# Side-chain edits in a minibinder against a DUF6894 protein

The target was a DUF6894 domain-containing protein from Alphaproteobacteria.

Target sequence: MPRFFFNVHDGSEHPDAEGTELPDIAAARAYAVRYFGDLLRGDPCAFWNGEEWKMEVTDEAGLLLFSLHFHGVDSPALAPHGPTILI

Starting minibinder sequence: SPEARRERTAFIIRLRRIDGLRYPGEYPGLAERIEAGLRAVLAEARRKLSPEDAAFLEGLVERLLREMAAQ

The two are predicted to dock like this:
């Protein structure tokens, strides 16, 4: 059974040295989404501190298979001075 | 705080890795080992984290145990 490594970056680095055995990459993708969801639920307010959160999933050889990226983007309407036209 | 957030994230990761042990396949005593592992991590979290963070992890453990029991 292939082993996948779920490396978490939430403003700090959390490398995965142990890995998780899963049947295939489709299972790894589903597992990654549930895992990332638990991380996000853990501190939703701290997420808005400006850091991009990501999870990079590799195989045993260290080859990047896929990544999940999560960040919030405010519209210009939430800026303190209203929308700004950049030149 | 940044240290409190890092510590909570580390506990969430530990719980997810223990739950991950069930994916290679079922064998006698696996469910009991997973439950014992989850509860041991939760007990450590209760000593180290704020009550609010520990309550979040307790809710996560309860959900994982329900999902495992529903298989």
């Amino acid at each position: 059974m292939p082993r996948f490594f779920f490396n978490v970056h939430d403003g700090s680095e959390h490398p995965d040295a142990e890995g998780t055995e899963l049947p295939d990459i489709a299972a790894a993708r589903a597992y990654a989404v549930r895992y990332f969801g638990d991380l996000l639920r853990g501190d939703p307010c701290a997420f808005w501190n400006g850091e991009e959160w990501k999870m990079e999933v590799t195989d045993e050889a260290g080859l990047l298979l896929f990544s999940l990226h999560f960040h919030g983007v405010d519209s210009p309407a939430l800026a303190p001075h209203g929308p700004t036209i950049l030149i | 705080s940044p240290e409190a957030r890092r510590e909570r994230t580390a506990f969430i990761i530990r719980l997810r890795r223990i739950d991950g042990l069930r994916y290679p396949g079922e064998y006698p005593g696996l469910a009991e080992r997973i439950e014992a592992g989850l509860r041991a991590v939760l007990a450590e979290a209760r000593r180290k984290l704020s009550p609010e963070d520990a309550a979040f992890l307790e809710g996560l453990v309860e959900r994982l145990l329900r999902e495992m029991a529903a298989q």

All structures and binding outcomes described here were computed, not measured.

## The middle of the binder's first helix

The first variant carried R16H in helix 1 and E52R in helix 3. Following these edits, the complex showed better predicted binding than with the starting design. Binder R16 had formed a salt bridge with target D38 but lay close to the positively charged target R34. Histidine hydrogen-bonded to D38 and kept the contacts with target Y31 and Y35. Relief of charge repulsion was a plausible explanation, although binder R22 now approached R34. Position 52 made no lasting target contact before or after, but neither edit was tested alone. Both were carried into the reference, the best design so far, on which each new variant was built and against which it was judged.

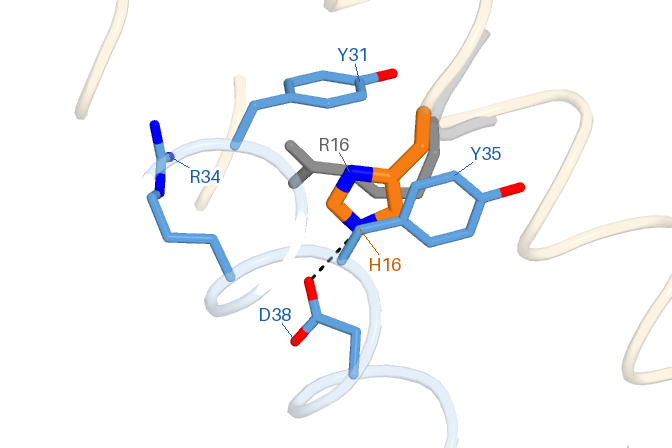
Binder edit R16H, with the old side chain in gray, the new one in orange and target Y31, R34, Y35 and D38 in blue. In every panel, a dashed line is a polar contact in that particular model; the text counts only contacts that most of the models share.

The predicted consequence of I13R was strengthened binding. The isoleucine had rested against target V8, H14 and Y35. Arginine hydrogen-bonded to the backbone of target F6, H14 and P15, lay along target D16, and both touched and hydrogen-bonded to Y35. Nearby, binder T9, I12 and H16 gained packing contacts, while binder R5, R8 and T9 lost polar ones. The site apparently suited a long hydrogen-bond donor able to reach backbone carbonyls, which isoleucine's side chain cannot satisfy. I13R was retained.

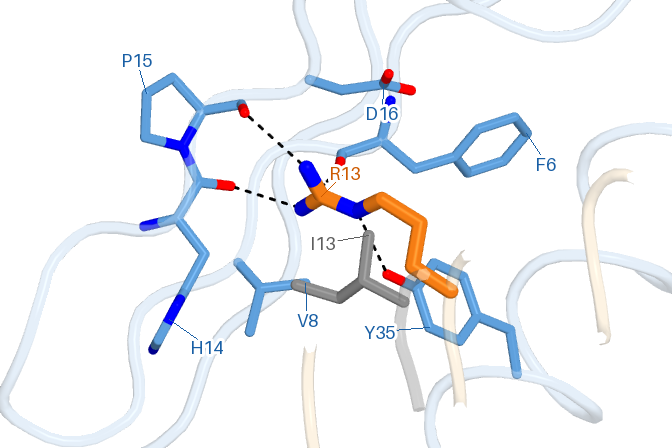
Binder edit I13R among target F6, V8, H14, P15, D16 and Y35.

For the combination of R8I, T9R and I12V, computed affinity went down. Binder position 8 exchanged its salt bridge with target D43 for contact with target G42, and the shorter V12 no longer reached target Y35. The new R9 paired with target D10 and D43 and touched target W53, while binder R13 traded its backbone bonds to target F6 and H14 for other polar contacts. The added salt bridges evidently did not offset the losses, though no single edit could be blamed. The reference was kept.

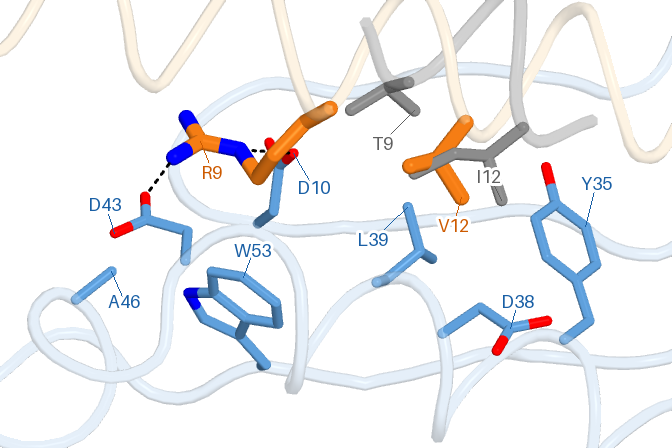
Binder edits T9R and I12V near target D10, Y35, D38, L39, D43 and W53.

Introduced into the reference, G20A produced a gain in predicted binding. Glycine had only grazed target E21, L22 and Y31, and alanine added no more than a light touch on target T20, so the contacts did not explain the gain. Alanine favors helical structure more than glycine does and may have steadied helix 1. The edit was carried forward.

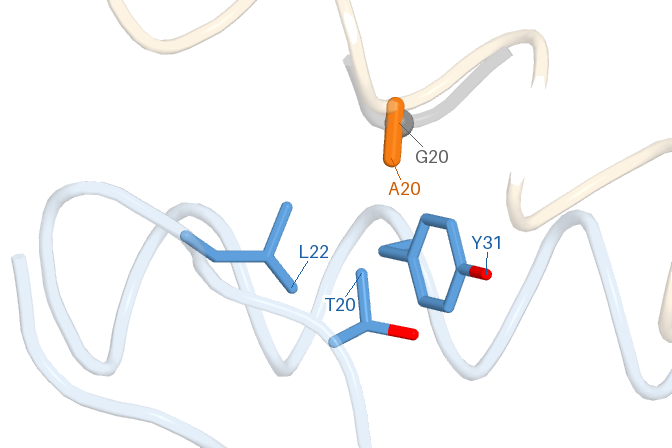
Binder edit G20A beside target T20, L22 and Y31.

## The target's acidic loops and the binder's flanking helix

Together, R5Y and R13Y in helix 1 and E67W in helix 3 seemed to hurt predicted binding. Binder Y13 hydrogen-bonded to target D16 and stayed against target Y35, but lacked arginine's bonds to the target backbone. Binder Y5 replaced a salt bridge to target D10 with a hydrogen bond and packing, while W67 only brushed target R34, with which the glutamate had paired. Any of these losses could have contributed, and none of the edits was kept.

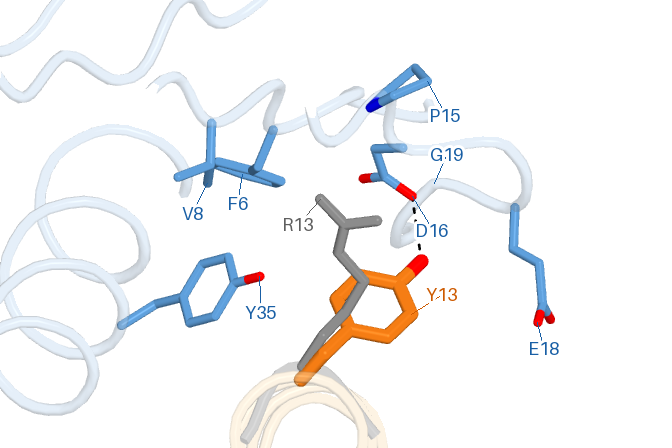
Binder edit R13Y among target F6, V8, P15, D16 and Y35.

Following R5S and L60M, the modelled complex showed essentially unchanged binding. Serine gave up the salt bridge to target D10, and methionine in helix 3 lay against target D38 much as leucine had. Unless the edits offset each other, the charge pair at the start of helix 1 contributed little. The reference stayed as it was.

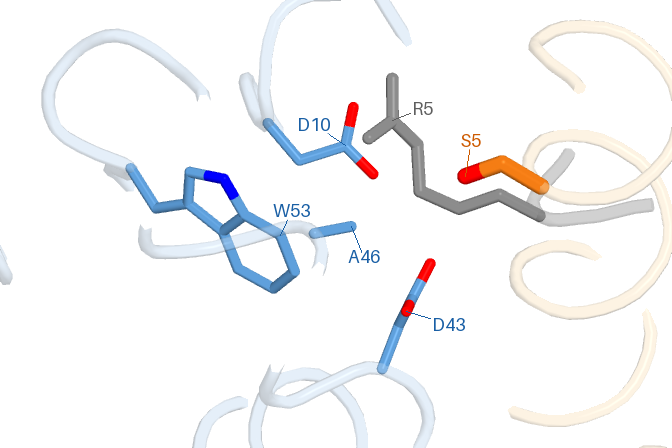
Binder edit R5S near target D10, D43, A46 and W53.

R8I, made alone, resulted in weakened predicted binding. Binder R8 had lain against target D43 and formed a salt bridge with it, whereas isoleucine made only glancing contact with target G42. A shorter, nonpolar side chain appeared to be a poor substitute opposite this carboxylate, and R8 was retained.

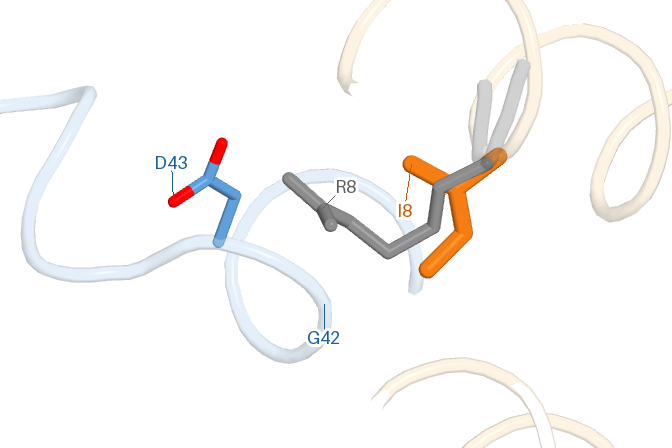
Binder edit R8I beside target G42 and D43.

With R17H, further along helix 1, computed affinity fell. The arginine had packed against target E18 and paired with its charge; histidine merely skirted target E18, G19, T20 and Y31. Being shorter and mostly neutral, it probably lacked both the reach and the charge that this acidic loop favored. The edit was discarded.

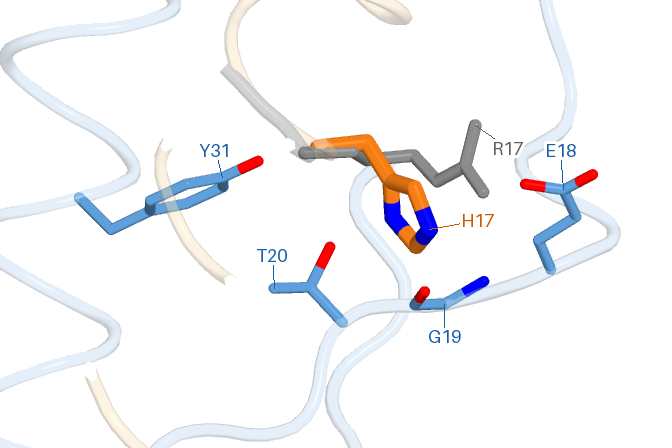
Binder edit R17H near target E18, G19, T20 and Y31.

## Along the first helix, from rim to center

Placed in the reference, Y23A produced no net change in predicted binding. The tyrosine, late in helix 1, had covered target L22 and P23, which alanine scarcely reached. The ring's packing at this rim therefore seemed dispensable, but removing it brought no advantage and the reference kept Y23.

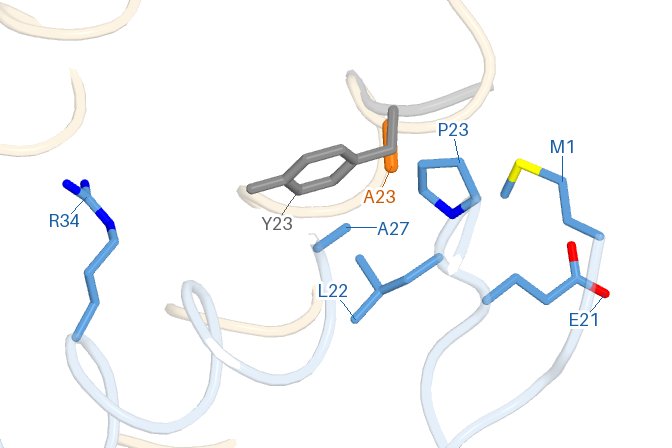
Binder edit Y23A near target M1, E21, L22 and P23.

The combined change of I12V, R17D and R22M seemed to hurt predicted binding severely. Binder D17 hydrogen-bonded to target T20 but placed a negative charge beside target E18, where there had been a salt bridge. Binder V12 lost contact with target D38, and M22 removed a positive charge near target R34 without making a stable contact of its own. Binder R13 also shifted from the backbone of target F6, H14 and P15 toward target D16 and G19. The charge reversal was a likely contributor, consistent with R17H, but its share could not be separated. The variant was set aside.

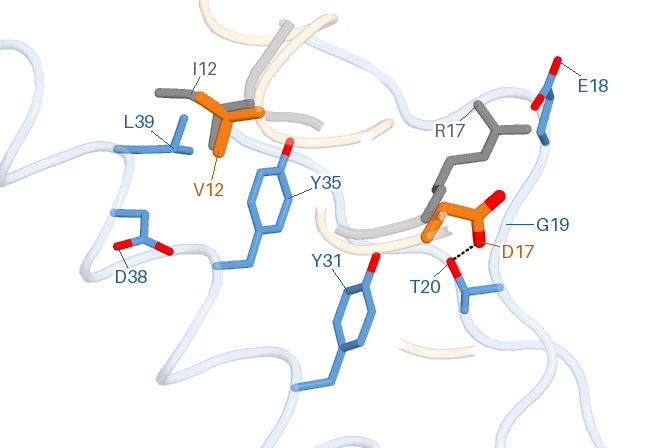
Binder edits R17D and I12V with target E18, G19, T20, Y35, D38 and L39.

After H16Y, the complex showed about the same predicted binding. Tyrosine preserved the hydrogen bond to target D38 and the packing against target Y31, R34 and Y35. It added contact with D38 and a bond to the backbone of R34, with no evident benefit. Either polar ring appeared to serve at this central position, and the reference retained histidine.

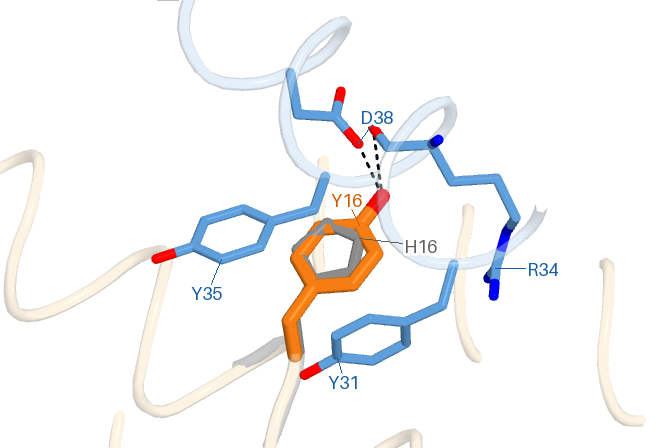
Binder edit H16Y against target Y31, R34, Y35 and D38.

The consequence of R8N was weaker modelled binding. Like isoleucine before it, asparagine lost the salt bridge and packing with target D43 and only brushed target G42. Since polar and nonpolar replacements both fell short, arginine's charge and length were probably what mattered. R8 again stayed.

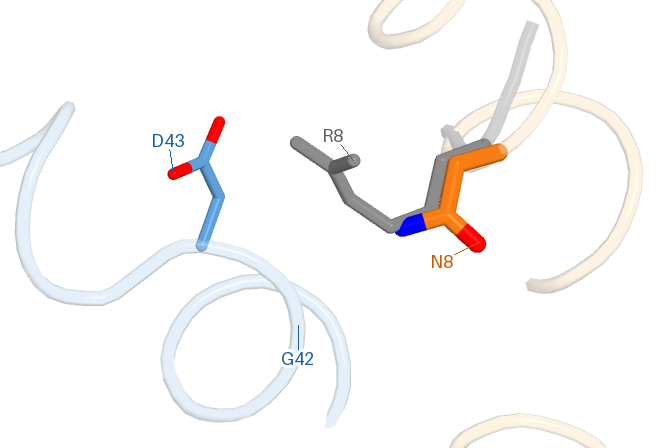
Binder edit R8N beside target G42 and D43.

For A20N, computed affinity dropped sharply. Asparagine pressed against target T20, L22 and Y31, which alanine had only grazed, and the backbone of binder H16 lost its hydrogen bond to Y31. The larger amide may have crowded the site or been shielded from water without a bonding partner. Asparagine, like glycine, is also a poorer helix former than alanine, which would fit both results at this position. Alanine was kept.

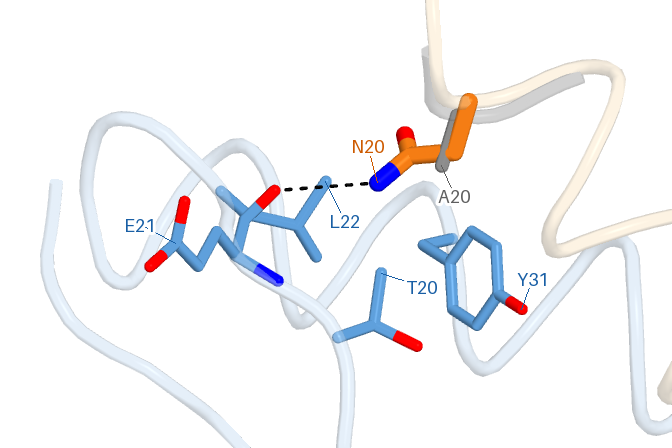
Binder edit A20N among target T20, E21, L22 and Y31.

## The target's N-terminal patch and helical face

Introduced together, P24K, Y27E and L60I produced a gain in predicted binding. At the end of helix 1, K24 maintained proline's contact with target M1 and added a salt bridge to target E21. Binder loop position 27 had no persistent target contact in either form, and I60 in helix 3 met target D38 as leucine had. Binder A20 and Y23 settled against target Y31 and M1, respectively, while binder H16 lost its backbone bond to Y31 and binder D19 its salt bridge to target R34. The new charge pair was a plausible source of the gain, but no variant isolated it. All three edits entered the reference.

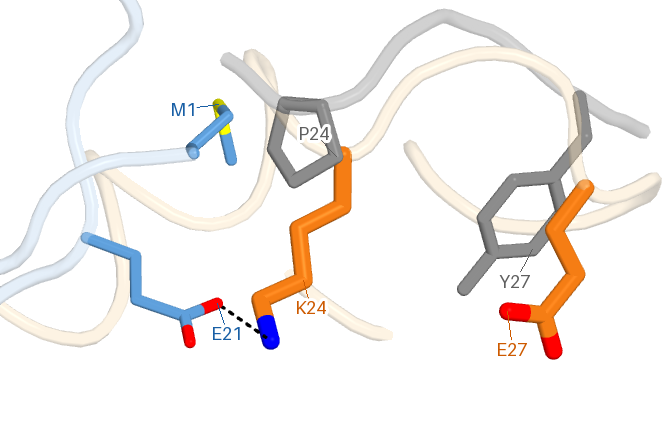
Binder edits P24K and Y27E with target M1 and E21.

The F56H change in helix 3 seemed to do little to predicted binding. Phenylalanine had lain across target D38, R41 and G42. Histidine stayed against R41 and G42 and hydrogen-bonded to the backbone of D38 and G42, while binder A20 lost its packing with target Y31. The polar gains may have balanced the reduced packing, and F56 was left in place.

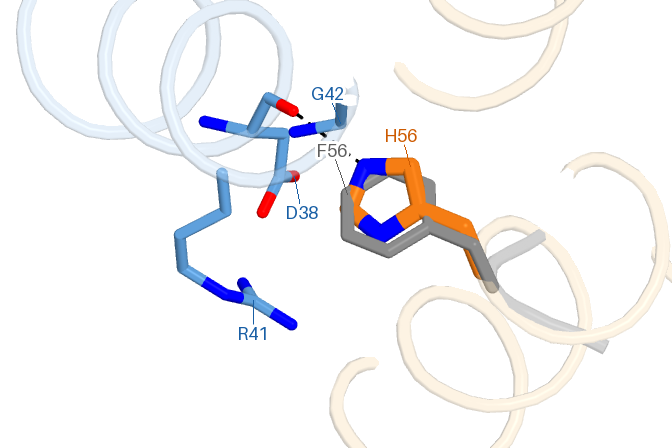
Binder edit F56H against target D38, R41 and G42.

Following R5K and H16L, the complex showed impaired predicted binding. Binder K5 formed a salt bridge with target D10, in place of a bond to its backbone, and touched target W53. Binder L16 still met target Y31 and Y35, but lost the contact with target R34 and the hydrogen bond to target D38. Binder R13 also released the backbone of target F6 and H14. Because position 5 had tolerated serine, leucine's inability to bond to D38 was the likelier cause, though it was not tested alone. Neither edit was adopted.

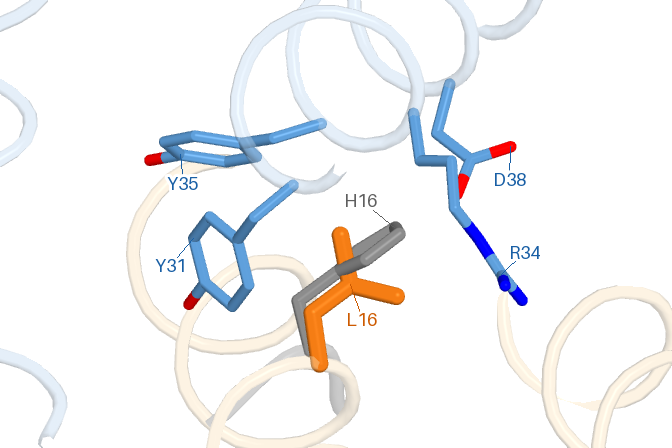
Binder edit H16L with target Y31, R34, Y35 and D38.

Y23N resulted in preserved predicted binding. Asparagine remained against target M1 and P23 but lost target L22. Elsewhere, the backbone bond from binder H16 to target Y31 returned, as did the salt bridge between binder D19 and target R34. As with Y23A, the result suggested that this rim position did not need an aromatic ring. The reference was unchanged.

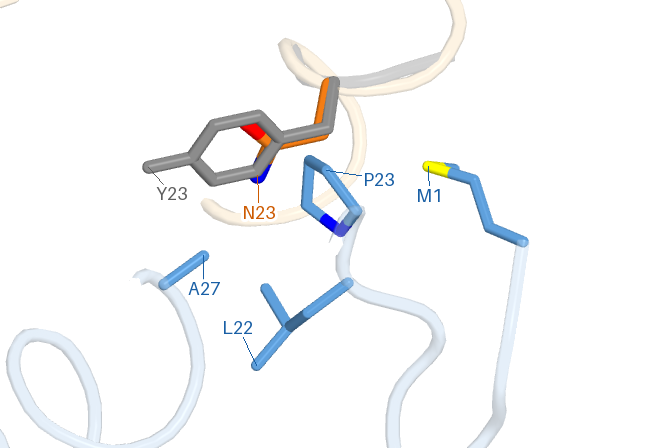
Binder edit Y23N near target M1, L22, P23 and A27.

## The interface as a whole

The best design overall carried I13R, R16H, G20A, P24K, Y27E, E52R and L60I. Its predicted binding was far better than that of the starting design, and its interface was modelled with confidence.

Final minibinder sequence: SPEARRERTAFIRRLHRIDALRYKGEEPGLAERIEAGLRAVLAEARRKLSPRDAAFLEGIVERLLREMAAQ

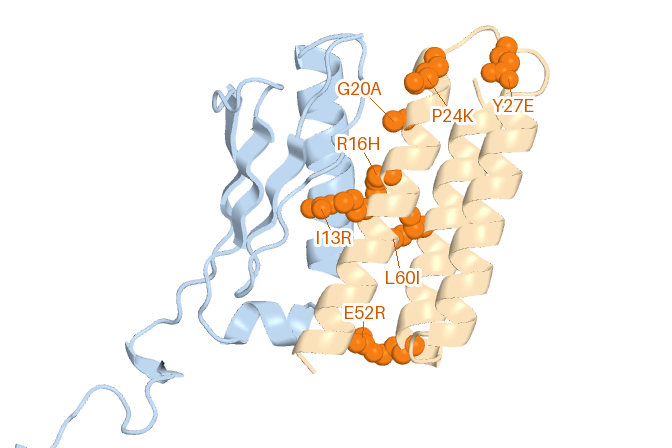
The final complex, with the target in pale blue, the binder in pale orange and the side chains that differ from the start as orange spheres.

The predictions favored a binder whose first helix presented long, positive side chains at specific sites: R8 opposite target D43, R17 opposite target E18, and R13 reaching the backbone of target F6, H14 and P15. Binder position 16 did best with a polar ring, histidine or tyrosine, that could lie against target Y31, R34 and Y35 while hydrogen-bonding to target D38. At binder position 20, the small, helix-forming alanine was preferred.

Around these positions, binder I12 covered target Y35, D38 and L39, and binder K24 paired with target E21. Helix 3 supplied packing through F56 and I60, and salt bridges from R63 and E67 to target D38 and R34, respectively, although the individual worth of these supporting contacts was not established. Binder positions 23 and 56, and probably 5, tolerated substitution.

The predictions disfavored replacing the binder's arginine at position 8 or 17, and strongly disfavored asparagine at position 20. Variants with tyrosine at 13, leucine at 16, valine at 12 or aspartate at 17 also fared worse, although each carried other edits. Extra contacts alone did not ensure better predicted binding, which depended more on matching charge, reach and size to each site.